# Fitting a minibinder to a bacterial carrier domain

The site on this bacterial carrier domain-containing protein posed a mixed chemical problem. Hydrophobic side chains lay between small polar residues and an acidic stretch, so a partner had to cover a greasy surface without stranding polar groups away from water. All structures and binding effects were computed, not measured.

Target sequence: MSLQEDIRSFIVDNFLFGDAGALNNDSSFVKEGIVDSTGILQLVAFIQDQYRVVVEDEELIPENLDSVSKVAAFVENKMKMAAFVGEEIEVAVGGADGAV

Starting sequence of the 91-residue minibinder: PSLKRKIEILKEKLVKVKDLDGLADFIEAMERFRGDDSDERRLLLKAAKRMRDEGEEEEEDFKFLVKVLDGYIELLEEILARMEAAGEEDN

A model of the two together, with the target as the first chain:
Amino acid sequence: MSLQEDIRSFIVDNFLFGDAGALNNDSSFVKEGIVDSTGILQLVAFIQDQYRVVVEDEELIPENLDSVSKVAAFVENKMKMAAFVGEEIEVAVGGADGAV
Amino acid sequence: PSLKRKIEILKEKLVKVKDLDGLADFIEAMERFRGDDSDERRLLLKAAKRMRDEGEEEEEDFKFLVKVLDGYIELLEEILARMEAAGEEDN
């Protein structure tokens, strides 16, 4: 299941009582009342646990978290950066190509 | 004061958060609240302090943070309710 589908399912199951027909991936969680006041924190806990990412204080903004598509893009970027850092570390440990 | 009263104080302060001065008062109250040492508390305190110190960048960002802080207080109220229910069976 894709990352966007995982996030969509989490929202539908936890806040829409399983009714996926009402949810647009671009719908604002806050403006449309899709996610209640506790729901953003539950969403943050979910993505941190599911995808092993850390949400930083400067990232707790609606541009990252206020719709399925925004959350998906945010998490995908965090995961890509984490994978890139892991690759850099592996290269550095295995050899000093251009660094030393 | 009781845990319930401490949570009520946080809630009362949050209602008054209309600007950075209100946010500063809330941050001070939240720092004094010792009933929770969660990752959520640490994240939200850091986010609130960042917004206070750097000034309000966007009205929507401010409102979003206040909404999330309200959710944090609701989670604290849920935790308190579960603790009170568990204590009902006094051992």

Each variant was made from the reference, the best design up to that point, and compared with it. Edits always refer to binder residues, and they were carried forward only when a variant became the reference.

## The acidic stretch and the hydrophobic patch

K46H replaced a helix 3 lysine that lay against target D57 and formed a salt bridge with it. The variant was a far poorer predicted binder and could not be placed reliably on the target. Histidine, shorter and mostly neutral, probably suited this acidic neighbourhood less well.

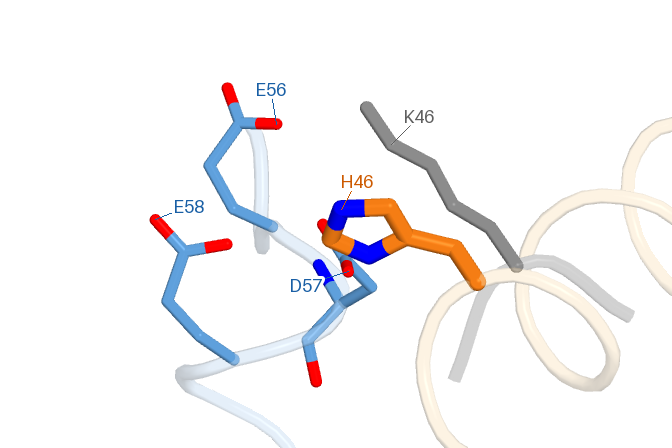
K46H is overlaid on the reference pose near target E56, D57 and E58, with the old side chain gray, the new one orange and target residues blue. Each close-up shows one of several predicted models, with close polar atoms joined by dashes; a bond that most other predictions lack is treated as absent in the text.

L44V/F64L/V68F changed three hydrophobic residues. Binder L44 had touched target L41, binder V68 had touched target I40 and L41, and binder F64 had covered a target patch of V30, I40, L60, I61, P62 and L65. Predicted binding was far poorer, with no dependable pose. Shape may have mattered as well as hydrophobicity, although no single edit could be blamed.

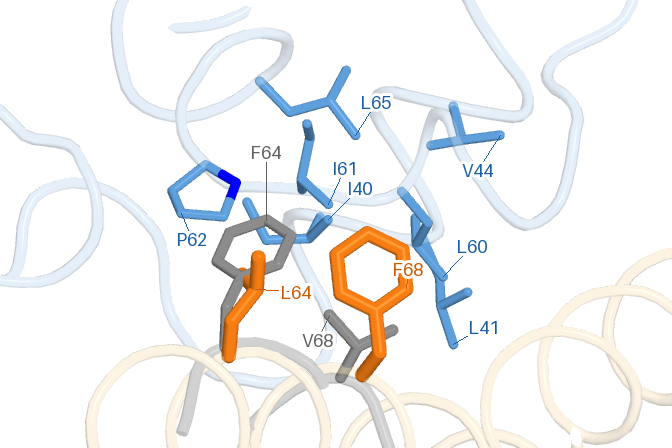
F64L and V68F are superimposed on the reference pose beside target I40, L41, L60 and P62.

In E40W/K46R/R50N, the original glutamate had grazed target L41, the lysine had paired with target D57, and the arginine had rested on target E58. This was a much poorer predicted binder. Its placement was uncertain, leaving no contacts to explain the loss.

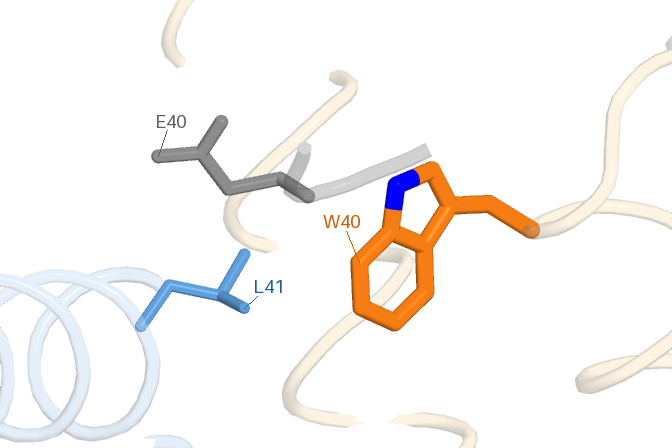
E40W is laid onto the reference pose next to target L41.

F64W/Y72I/L75Q altered helix 4 at the phenylalanine on the patch, a tyrosine skimming target L41, and a leucine against target T38 and L41. The result was a far poorer predicted binder without a trustworthy pose. Crowding by tryptophan or the loss of nonpolar surface could have contributed.

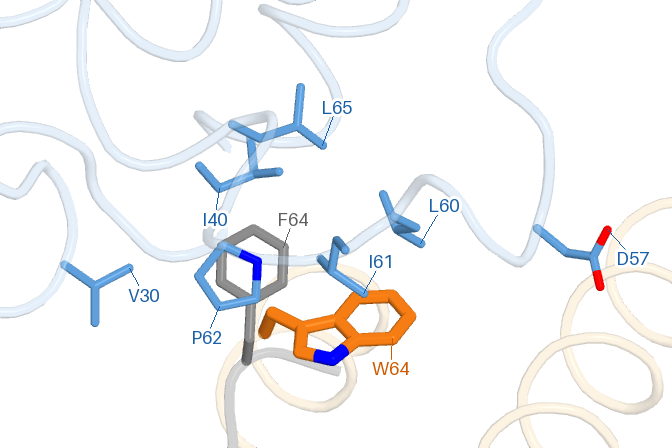
F64W is overlaid on the reference pose among target V30, I40, L60, I61, P62 and L65.

K67F replaced a helix 4 lysine that leaned on target S37. It gave a better predicted binder and became the reference. The ring reached target V30, D36, S37 and I40, probably burying hydrophobic surface that lysine had left uncovered. Elsewhere, binder R50 gained a salt bridge to target E58 and binder D70 a hydrogen bond to target S37, while binder L75 left target L41.

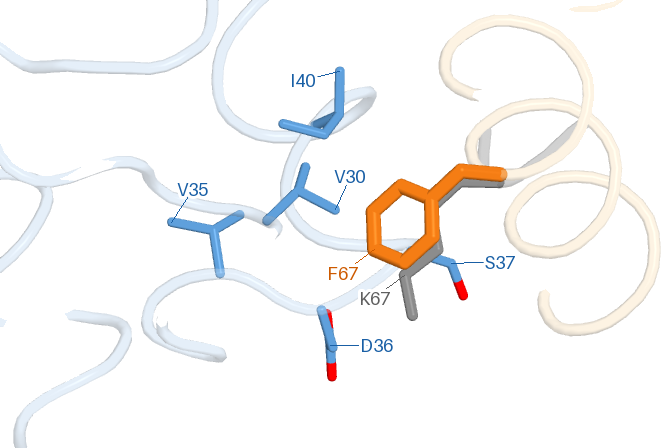
K67F is shown with target V30, D36, S37 and I40.

R50F removed the arginine that now formed salt bridges with target D57 and E58. Predicted binding became far poorer. The phenylalanine found no lasting contact, binder K46 lost its salt bridge, and binder R42 formed new hydrogen bonds to target Q48 and the V55 backbone. Losing this hold on the acidic stretch apparently let helix 3 shift.

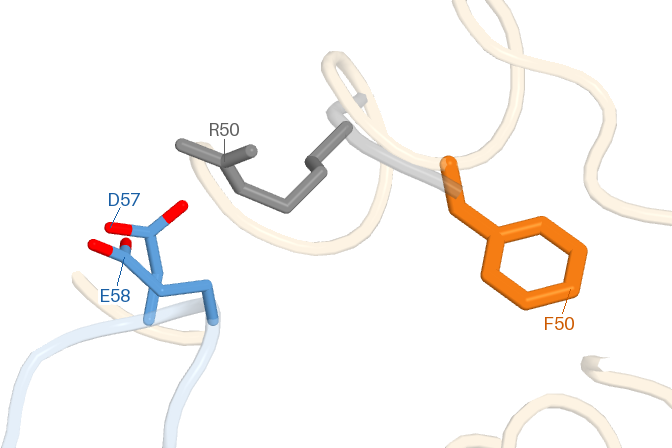
R50F is shown beside target D57 and E58.

K46R, this time alone, exchanged the lysine paired with target D57 for another cation. The variant was a comparable predicted binder. Arginine still lay against target D57 without the salt bridge, and binder L75 regained target L41. A long, positive side chain seemed sufficient here.

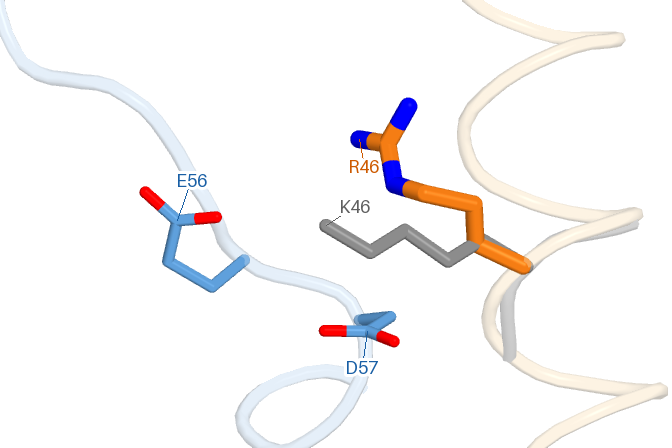
K46R appears with target E56 and D57.

## Helix 4 and the surface around target S37

F64A/F67W/E74R changed both phenylalanines on the hydrophobic patch, plus a glutamate that hydrogen-bonded to target S37 and touched target T38. A far poorer predicted binder resulted, with no reliable placement. Removing the ring at binder position 64 was a plausible cause, though it was not tested alone.

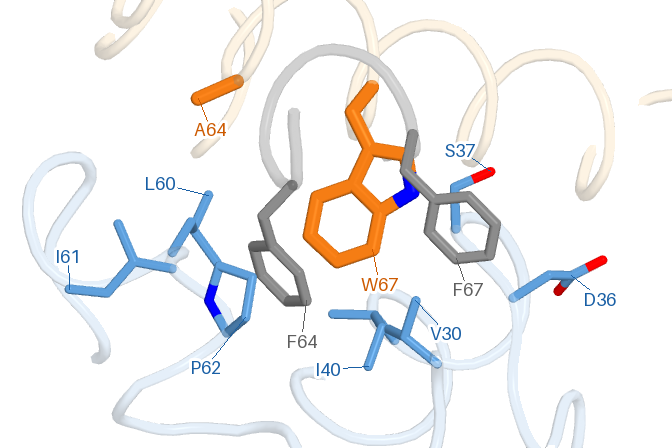
F67W and F64A are shown with target V30, S37, I40, L60 and P62.

L65Y/D70L/L75Y replaced a leucine that brushed target L60, the aspartate bonded to target S37, and a leucine on target T38. This variant was a poorer predicted binder. Binder Y65 settled against target L60, binder L70 met target S37 without a hydrogen bond, and binder Y75 kept no stable contact. The new packing perhaps failed to repay these losses, which also included the salt bridge from binder R50 to target E58.

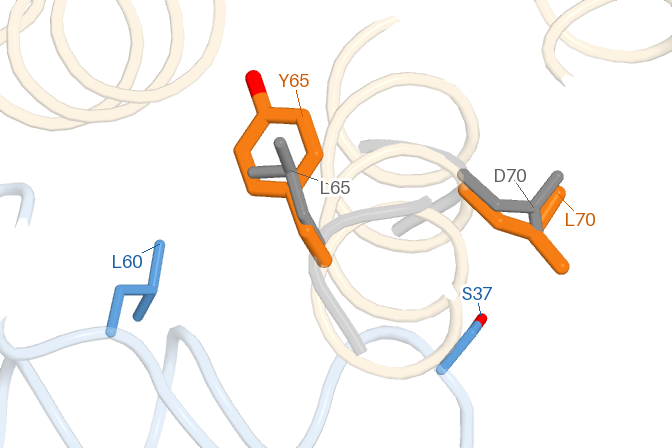
D70L and L65Y are drawn with target S37 and L60.

K46N/V68I/G71E edited the lysine on target D57, the valine on target I40 and L41, and a glycine that only just reached target S37, T38 and L41. Predicted binding was far poorer. Yet the asparagine and isoleucine kept their predecessors' neighbours, and the glutamate contacted target S37 through L41, hydrogen-bonding to the backbone of target G39, I40 and L41. Burying a carboxylate, or losing the charge at binder position 46, may have outweighed those additions.

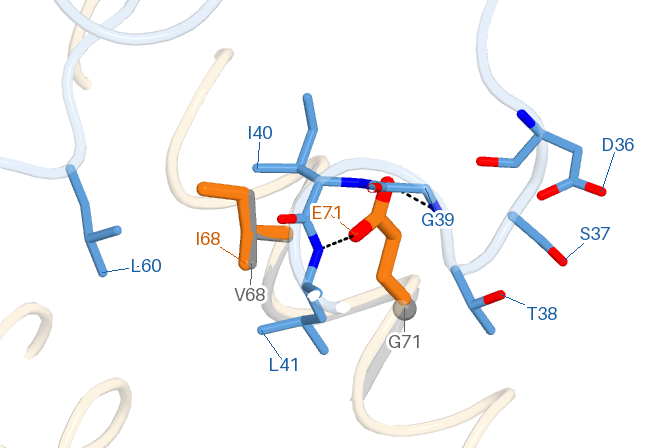
G71E and V68I appear beside target S37, T38, G39, I40 and L41.

D70N neutralized the aspartate that hydrogen-bonded to target S37. The variant was neither a better nor a poorer predicted binder. Asparagine kept the bond, suggesting that the charge was dispensable.

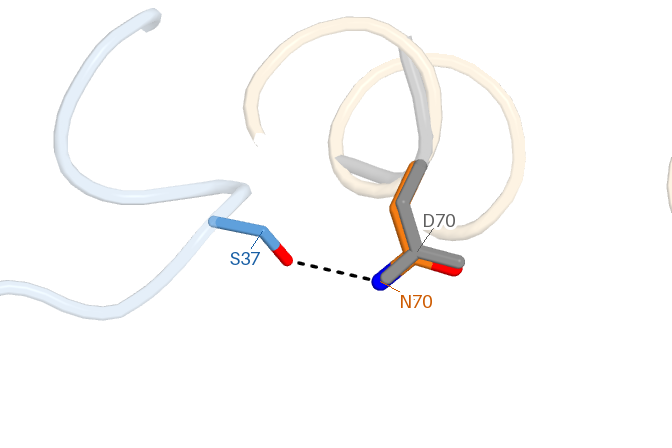
D70N is shown next to target S37.

## Outlying positions and the flanks of the patch

R5E/L14I/A81E changed two helix 1 residues and one in helix 4, none in sustained contact with the target. Predicted binding stayed about level. The replacements also remained off the interface, which probably explained the tolerance, although binder D70 lost its hydrogen bond to target S37.

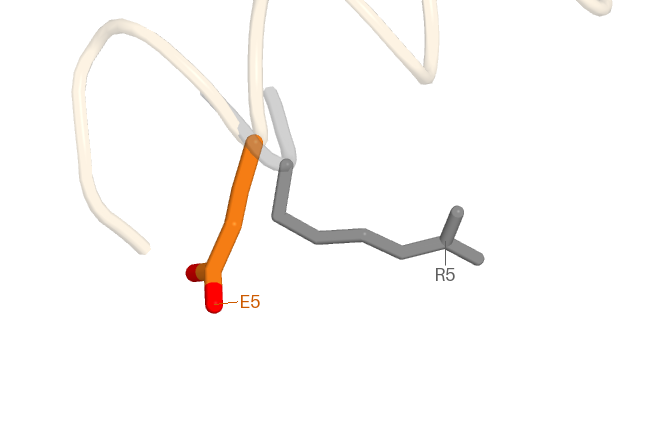
R5E is shown with no target residue near enough to draw.

E74M replaced the glutamate that bonded to target S37 and rested on target T38. It yielded a similar predicted binder. Methionine kept only the contact with target T38, while binder L75 recovered target L41, so the hydrogen bond seemed either minor or offset by packing.

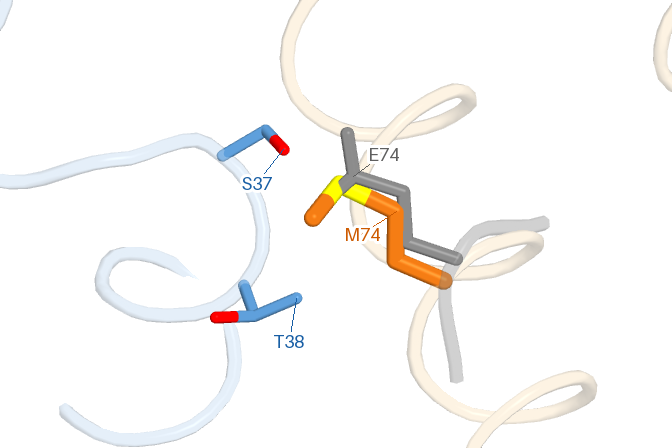
E74M is drawn beside target S37 and T38.

K46R/R50W/D61N changed both cations facing target D57 and E58, along with an aspartate against target I61. Predicted binding was essentially unchanged. The arginine formed a salt bridge with target D57 and a hydrogen bond to the target V55 backbone, while the asparagine stayed on target I61. Unlike the earlier phenylalanine, tryptophan remained against target D57 and E58, which, together with the new arginine, may have compensated for the lost charge.

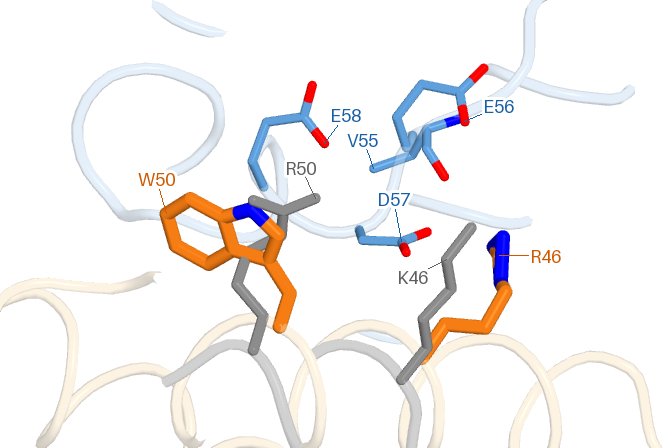
K46R and R50W appear with target V55, E56, D57 and E58.

V68A/E74K/I79R replaced the valine on target I40 and L41, the glutamate at target S37 and T38, and an isoleucine with no regular target partner. This was a better predicted binder and became the reference. The alanine only brushed target L41 and L60, the lysine touched target T38, and the arginine made no persistent contact. Binder D70 and L75 gained packing against target S37 and L41, respectively. A smaller side chain may have let helix 4 settle, or added positive charge may have suited the acidic target, but the edits were not separated.

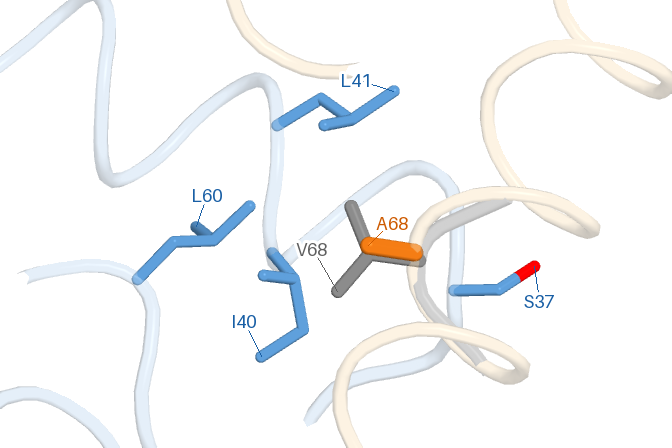
V68A is shown among target S37, I40, L41 and L60.

E60R reversed the charge of a glutamate that grazed target P62. The variant was about as good a predicted binder as the reference. Arginine lay more fully against that proline, but the contact was perhaps too peripheral to matter.

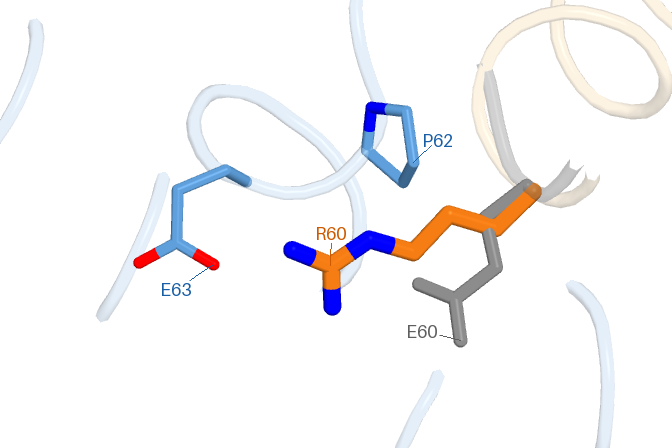
E60R is drawn near target P62 and E63.

A47V enlarged a helix 3 alanine resting on target D57. Predicted binding hardly moved. Valine also reached target L60, but binder L43 and K46 lost their packing and salt bridge, respectively, with target D57, possibly cancelling the gain.

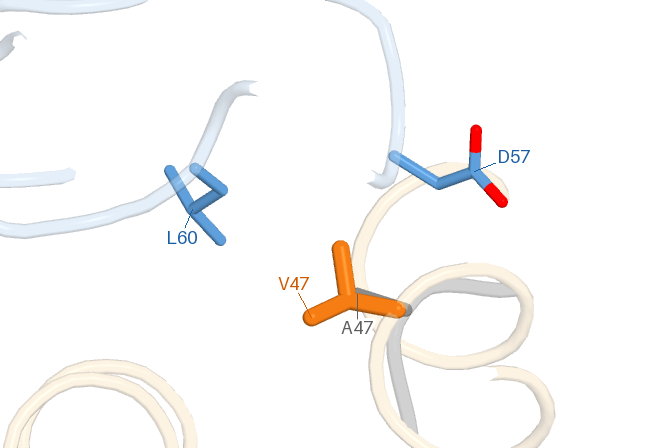
A47V appears beside target D57 and L60.

## The whole interface

The best design overall carried K67F/V68A/E74K/I79R. It was a far better predicted binder than the start, with a confidently modelled interface.

Final sequence: PSLKRKIEILKEKLVKVKDLDGLADFIEAMERFRGDDSDERRLLLKAAKRMRDEGEEEEEDFKFLVFALDGYIKLLEERLARMEAAGEEDN

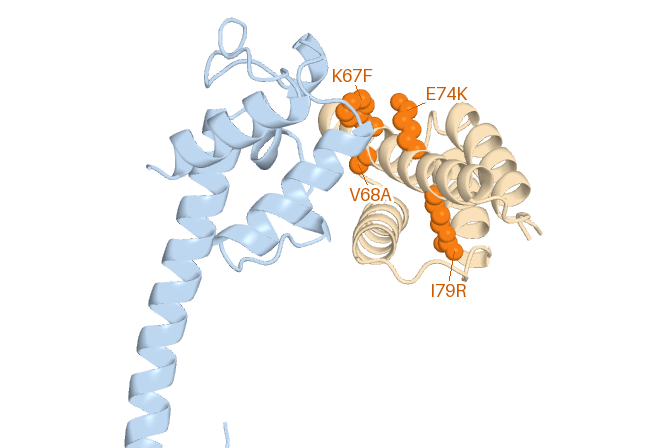
The final complex is shown with the target pale blue, the binder pale orange and side chains that differ from the start as orange spheres.

The predictions favored phenylalanines at binder positions 64 and 67 over the hydrophobic patch around target V30 and I40, with leucines at binder positions 44 and 75 against target L41. Opposite target D57 and E58, they favored a long cation at binder position 46 and arginine at 50, where tryptophan was tolerated alongside K46R/D61N. The best design also had small residues at 68 and 71, a hydrogen-bonding side chain at 70, and cations at 74 and 79, although their separate contributions were unresolved.

The clearest binder edits to avoid were K46H and R50F. Combinations that resized binder F64 or put glutamate at binder position 71 were also far poorer predicted binders, the latter despite its added contacts.